Substitutions in a minibinder against signal peptidase I

The target is signal peptidase I from Kordiimonas, possibly just one domain of it.

Target sequence: MITAFLFAALMLFPEEDTCTTTETTISGNSMQGLLWDKQNITVYSFGCDTPSRYDYILFTHPETPNAVVKQLWGLPGDILRVEDDGHFYINDVMVMTPFSKPYLLLGAYKTRFKEIEGILDGYMLLGHPGSLDSARVGLLPESSFLGYVKKAEPYDGH

Starting binder sequence: QKDLNLSPEQSAKVQAVAFFAQEKGIDGITEEQLVKIVEKLEKVEPELKGPGFFERLQDFVEKHPDTFLEIVRAVLQ

Folding the sequences together gives this model.
Amino acid sequence: MITAFLFAALMLFPEEDTCTTTETTISGNSMQGLLWDKQNITVYSFGCDTPSRYDYILFTHPETPNAVVKQLWGLPGDILRVEDDGHFYINDVMVMTPFSKPYLLLGAYKTRFKEIEGILDGYMLLGHPGSLDSARVGLLPESSFLGYVKKAEPYDGH
Amino acid sequence: QKDLNLSPEQSAKVQAVAFFAQEKGIDGITEEQLVKIVEKLEKVEPELKGPGFFERLQDFVEKHPDTFLEIVRAVLQ
């Protein structure tokens, strides 16, 4: 006769911080040089680590139904400086395109960035000029973020 | 060169042209030249006038790379 079955007191503790991942594929050339069209990527939730500067952020924007991925160049509190020729700096680091060429602001983009020069109050996410990045749509709020892709390690001039 | 007072729409177009030209190995294009290239591109391919110029130009360059380069080089002469 087995009259007692002690269910193990192995109650699962409250769930751990959930770091989830999603495998997906890059579409388009706006990050070419760093992320290529049809490249497979792992997207991390924000239950993982905090994204580092120069990681890639996925975000939403009303101009498109698709998630957008761009590189994290500026955070709230960073210092934006814009030169008259259209080059610009975040915390004295010259902003570069994914091809490791200086990012050049032209026309209204230069004017707009000169108007917000100084301390940033949002996130600056950048890709190639002309793409749907902060030069086109302005600083982005964290509330628009969907996840991030890790960059292996920052490089000091490339 | 003098700074042109481009609209936000024109700024996006010239930025996109500069990017695809650089992808093809052509740097140093002036803002005035970029404006001319945009004008010639929109004449050759009127569908570029629709929304999403960067994405439309991407498609055009993929399908007609030699035409794109021909237009760029013609303005640079």

Every structure and outcome here comes from computation, with no experimental measurement behind it.

1. The candidate carries Glu31Asn in the binder's helix 2 and Gln58Ala in helix 3. The starting sequence, our working design, has no reliable placement on the target, so neither original residue has assignable contacts. With these substitutions, predicted affinity falls. The placement remains uncertain, leaving no structural explanation, and both are dropped.

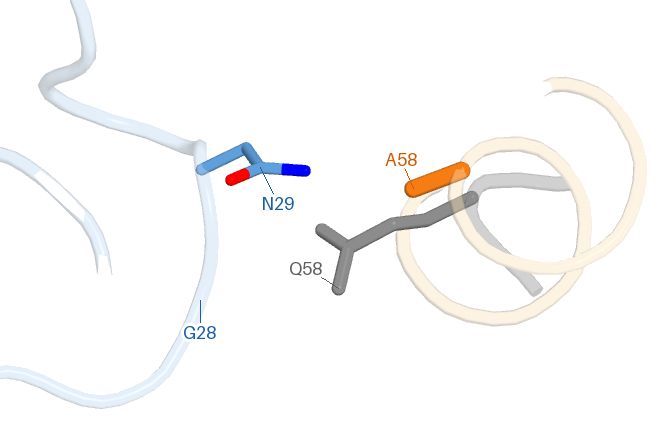
Gln58Ala with target Gly28 and Asn29, showing the old side chain in gray, the new one in orange and target residues in blue. Throughout, dashed lines are the polar contacts of just the one model drawn; the discussion ignores those that don't recur across predictions.

2. Gln22Tyr in helix 1 is paired with Phe54Tyr in helix 3, again at positions without known partners. This binder is predicted to be comparable to the working design. The added ring and hydroxyl groups do not settle it on the target, and neither substitution is kept.

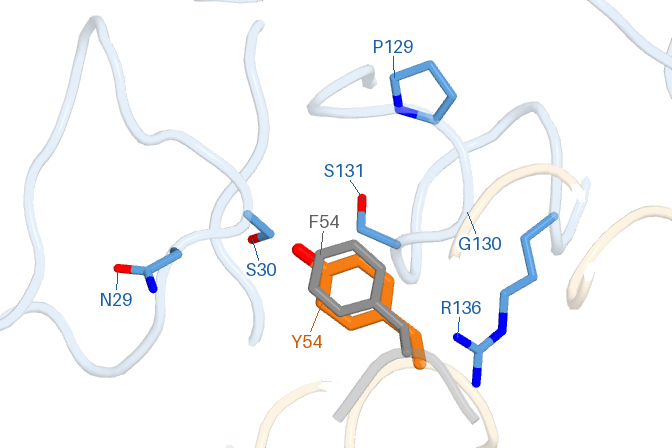
Phe54Tyr with target Asn29, Ser30, Pro129, Gly130, Ser131 and Arg136.

3. Ser7Asn alters the loop before helix 1, and Gln15Glu puts a negative charge on that helix; the old residues' contacts are unknown. The modelled complex appears less stable than the working design's. With no dependable pose, I cannot say which substitution is responsible.

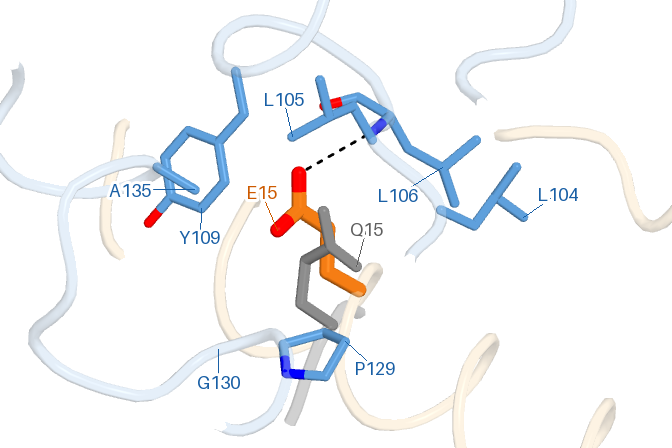
Gln15Glu with target residues including Leu104, Leu106, Tyr109 and Pro129.

4. Phe19His makes a ring on helix 1 more polar, while Leu34Ile shifts a side-chain branch in helix 2. Neither position has established contacts. Affinity will probably stay put. The binder still finds no definite site, so this says little about what either position tolerates.

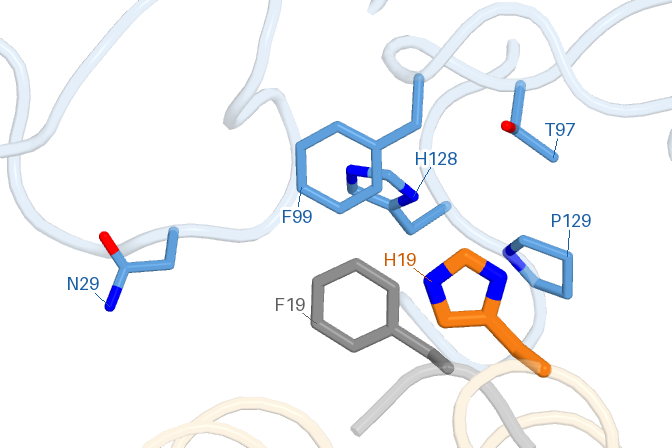
Phe19His with target Asn29, Thr97, Phe99, His128 and Pro129.

5. Ser7Ile and Gln15Tyr replace two polar residues, their partners still unknown, with bulkier ones. The prediction is a weaker binder than the working design. Its position on the target is unresolved, and we keep the starting sequence.

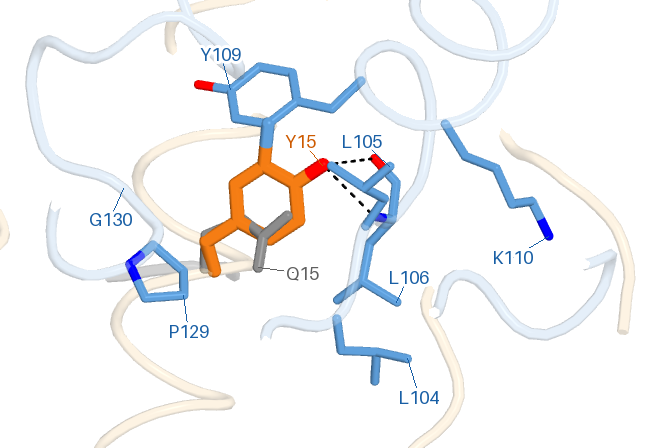
Gln15Tyr with target residues including Leu104, Leu106, Tyr109 and Lys110.

6. Gln15Tyr now accompanies Phe54Tyr, on the same unplaced background. The computed complex again looks less stable, and no pose emerges. Every candidate replacing Gln15 has lost ground, which suggests the glutamine matters, although it has never been changed alone.

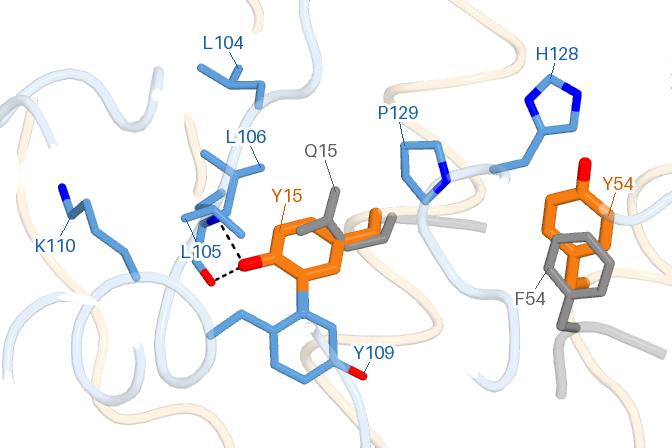
Gln15Tyr and Phe54Tyr with target residues including Leu104, Leu106, Tyr109, His128 and Pro129.

7. Glu31Thr removes a charge from helix 2, and Gln58Met puts a flexible hydrophobic side chain on helix 3, neither at a defined contact. Expected affinity is about unchanged. The binding mode stays ambiguous, and the pair is set aside.

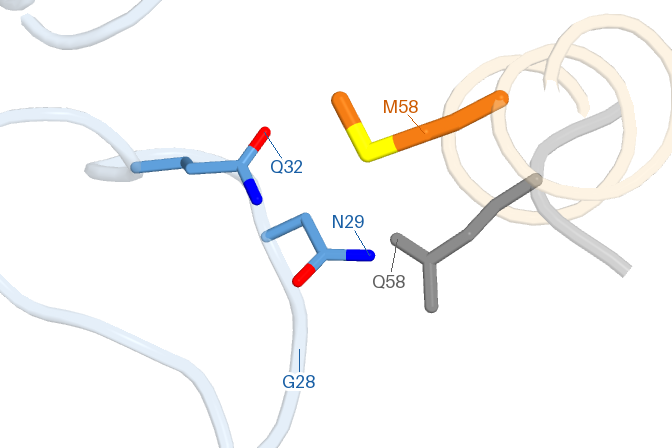
Gln58Met with target Gly28, Asn29 and Gln32.

8. Asp3Tyr in the N-terminal loop comes with Gln58Leu, and the old residues again have no assignable partners. The candidate is predicted to match the working design. Like methionine, leucine at 58 brings no clear pose, so hydrophobicity there does not seem sufficient.

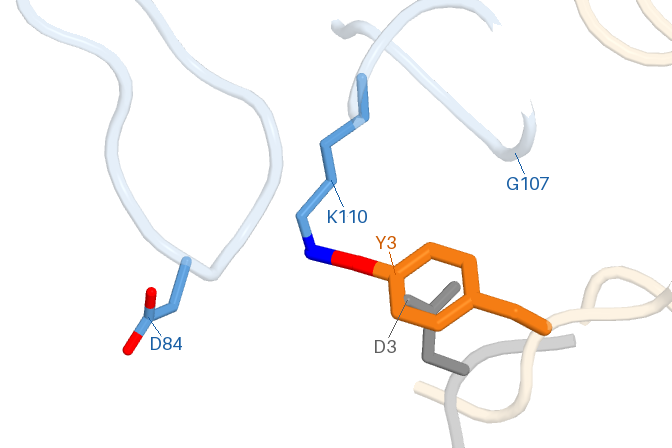
Asp3Tyr with target Asp84, Gly107 and Lys110.

9. Pro8Glu and Ala16Leu both fall in helix 1, whose contacts remain undefined. The modelled complex appears about as stable as before. Neither the added charge nor the added bulk yields a trustworthy placement, and the working design stands.

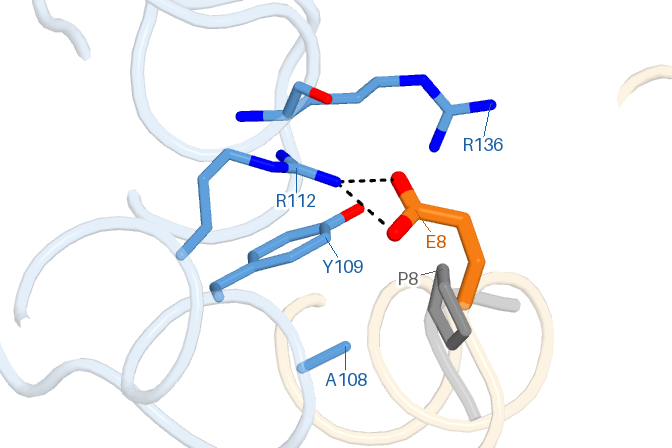
Pro8Glu with target Ala108, Tyr109, Arg112 and Arg136.

10. Ala18Gln lengthens a side chain on helix 1, and Gln58Trp puts an indole on helix 3, both at positions with no known contacts. Predicted affinity rises sharply, and the binder now has a well-defined pose. Gln18 lies against target Leu104 and Leu106, while Trp58 rests on target Asn29, Gln32, Phe99 and His128. The broad ring plausibly bridges these loops in a way alanine, methionine and leucine could not, but the two substitutions arrive together and I cannot divide the credit. Both enter the working design.

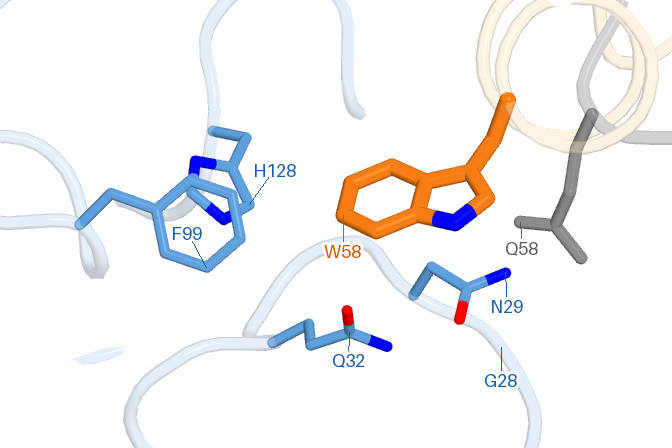
Gln58Trp with target Gly28, Asn29, Gln32, Phe99 and His128.

11. The substitutions are Phe19Ser and Glu31Ala. Binder Phe19 sits against target Phe99, His128 and Pro129; binder Glu31 touches target Leu106 and hydrogen-bonds to the backbone of target Gly107. The candidate is predicted to be a far weaker binder. Ser19 retains only target Pro129, and Ala31 makes no lasting contact. Binder Glu23 also loses its salt bridge to target Lys101, although binder Phe54 picks up target Asn29. Losing aromatic packing and a hydrogen bond together probably explains the drop, and both substitutions are discarded.

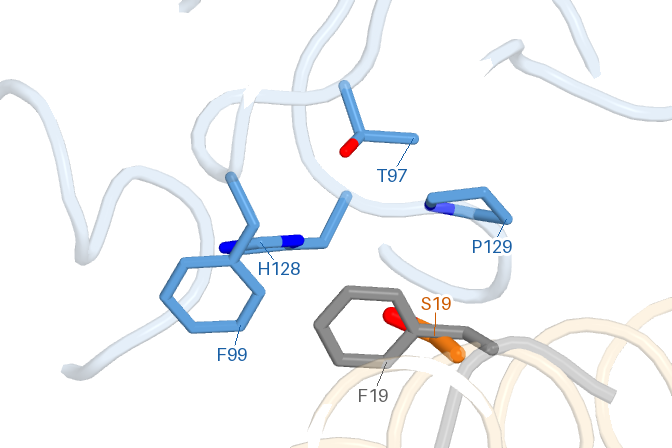
Phe19Ser with target Thr97, Phe99, His128 and Pro129.

12. Leu6Ile changes a loop residue that rests on target Gly107, and Ala12Arg changes a helix 1 residue that only grazes target Tyr109, Gly130 and Arg136. The computed complex appears as stable as the working design's. Ile6 keeps the glycine contact, and Arg12 leans on target Arg136, where repulsion may offset the extra packing. Binder Glu23 gains packing against target Lys101, but binder Trp58 leaves target His128 and binder Pro8 loses its backbone hydrogen bond to target Tyr109. Neither substitution is kept.

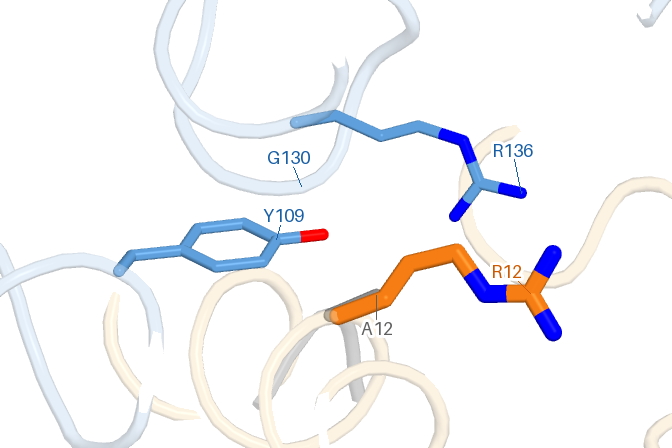
Ala12Arg with target Tyr109, Gly130 and Arg136.

13. Gln15Phe is combined with Phe19Ile. Binder Gln15 hydrogen-bonds to the backbone of target Leu104 and Leu106 and nestles among target Leu105, Leu106, Tyr109 and Pro129, while binder Phe19 covers target Phe99, His128 and Pro129. Affinity is expected to fall steeply, and the binder loses its defined pose. Phenylalanine cannot replace the amide's hydrogen bonds, which may also bear on the earlier results with glutamate and tyrosine at 15. Isoleucine removes the ring at 19, so either substitution could contribute.

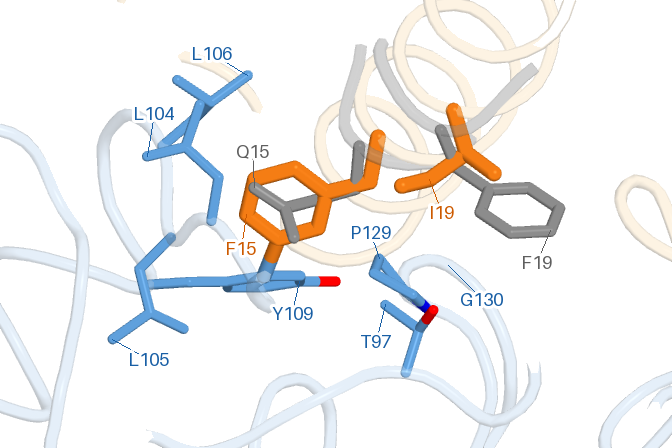
Gln15Phe and Phe19Ile with target residues including Leu104, Leu105, Leu106, Tyr109 and Pro129.

14. Here Pro8Glu is paired with Lys49Phe. Binder Pro8 makes a backbone hydrogen bond to target Tyr109, whereas Lys49, in a binder loop, has no persistent partner. This is predicted to be a stronger binder than the working design. Glu8 forms a salt bridge with target Arg112, and Phe49 stays off the interface. The salt bridge is the likelier cause, though an indirect effect of Phe49 remains possible. Pro8Glu brought no gain alongside Ala16Leu, perhaps because that binder had no settled pose. Both substitutions are carried forward.

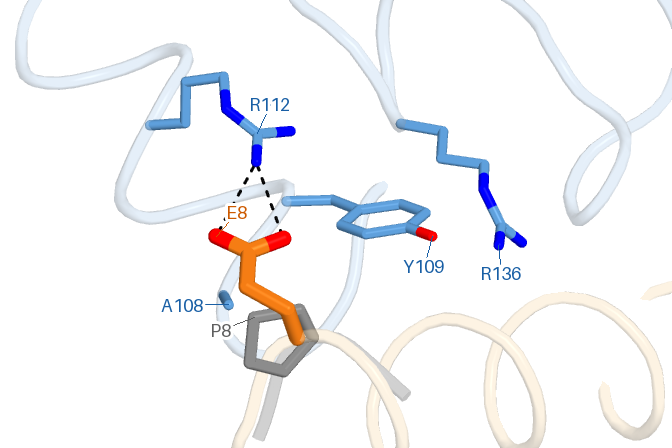
Pro8Glu with target Ala108, Tyr109, Arg112 and Arg136.

15. Gln10Met and Gln22Glu both lie on helix 1, where Gln10 makes no regular contact and Gln22 just brushes target Lys101 and Pro102. The modelled complex looks about equally stable. Met10 finds no partner, and Glu22 only skims target Lys101 without forming a salt bridge; binder Glu31 gains packing on target Leu106. Both positions seem too peripheral to matter much, and the working design is unchanged.

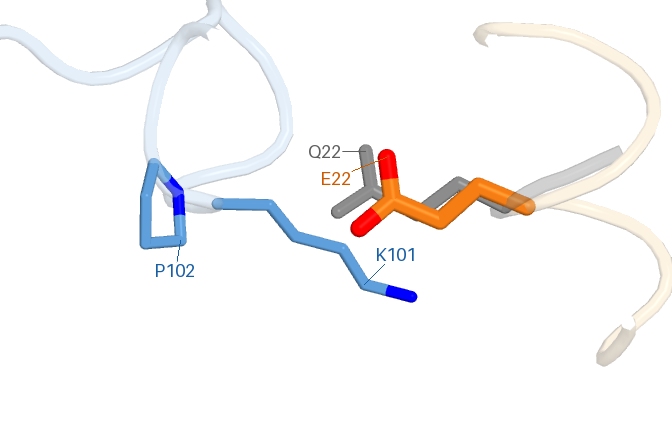
Gln22Glu with target Lys101 and Pro102.

16. Ser11Phe and Ala16Val enlarge two small residues on helix 1. Ser11 hydrogen-bonds to the backbone of target Ala108 and fits against that residue and target Tyr109, while Ala16 lightly touches target Pro129 and Gly130. Predicted affinity drops heavily. Phe11 spreads over target Leu106 through Tyr109 but lacks the hydrogen bond, and Val16 meets target Gly130, which binder Phe54 no longer reaches. I suspect the lost bond and crowding of a close-fitting helix face outweigh the added surface. Neither is retained.

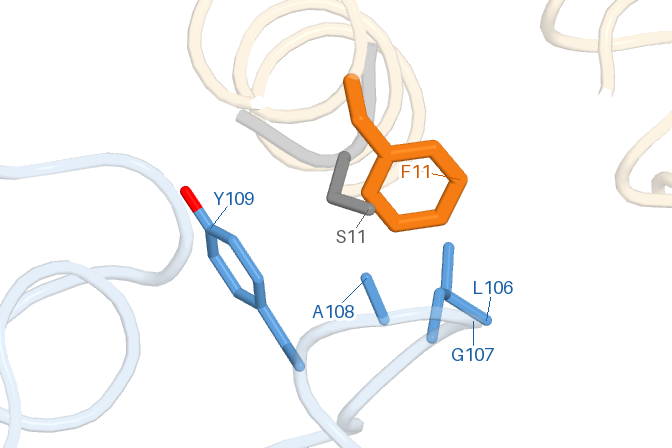
Ser11Phe with target Leu106, Gly107, Ala108 and Tyr109.

17. Gly28Asn and Pro51Gly alter binder loop residues that have no consistent contact with the target. The candidate is predicted to be comparable to the working design. The new residues also stay clear of the interface, which probably explains the indifference, and they are not adopted.

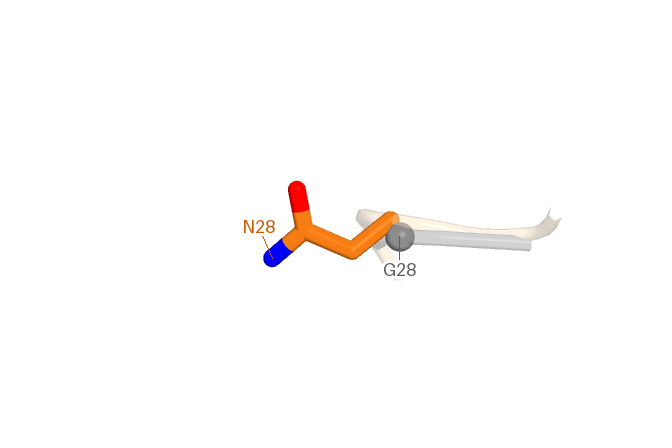
Gly28Asn, with no target residue near enough to be drawn.

The best design is candidate 14, carrying Pro8Glu, Ala18Gln, Lys49Phe and Gln58Trp. It has a confidently modelled interface and is predicted to bind far better than the start.

Final binder sequence: QKDLNLSEEQSAKVQAVQFFAQEKGIDGITEEQLVKIVEKLEKVEPELFGPGFFERLWDFVEKHPDTFLEIVRAVLQ

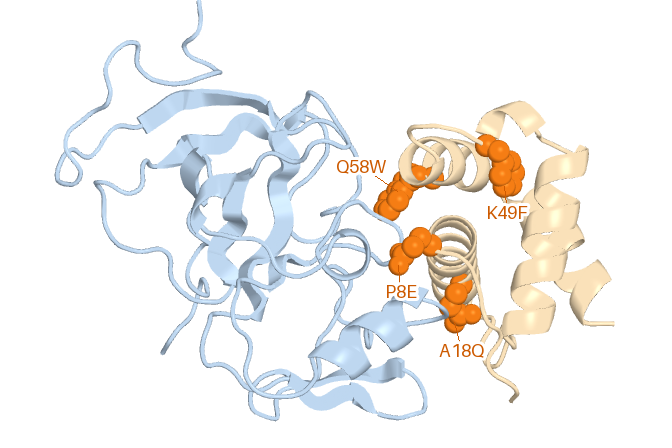
The final complex, with the target in pale blue, the binder in pale orange and side chains that differ from the start as orange spheres.

Against this target, the predictions favor compact polar side chains along its Leu104 to Tyr109 stretch. Binder Ser11, Gln15 and Glu31 hydrogen-bond to the backbone there, with Leu6, Val14 and Gln18 packing alongside. They also favor aromatics around target His128: binder Phe19 and Trp58 share that residue and target Phe99, while binder Phe54 extends to target Ser30, Gly130 and Ser131. Nearby, binder Glu55 hydrogen-bonds to target Asn29 and Ser30. Acidic residues at binder positions 3, 8 and 23 complement target Lys110, Arg112 and Lys101, respectively.

Because substitutions came in pairs, individual contributions remain inferences. Still, the predictions argue against bulky rings at binder positions 11 and 15, against crowding position 16, and against giving up the ring at 19 or the hydrogen bond at 31. The changes tried at binder positions 10, 22, 28 and 51 offer no predicted benefit.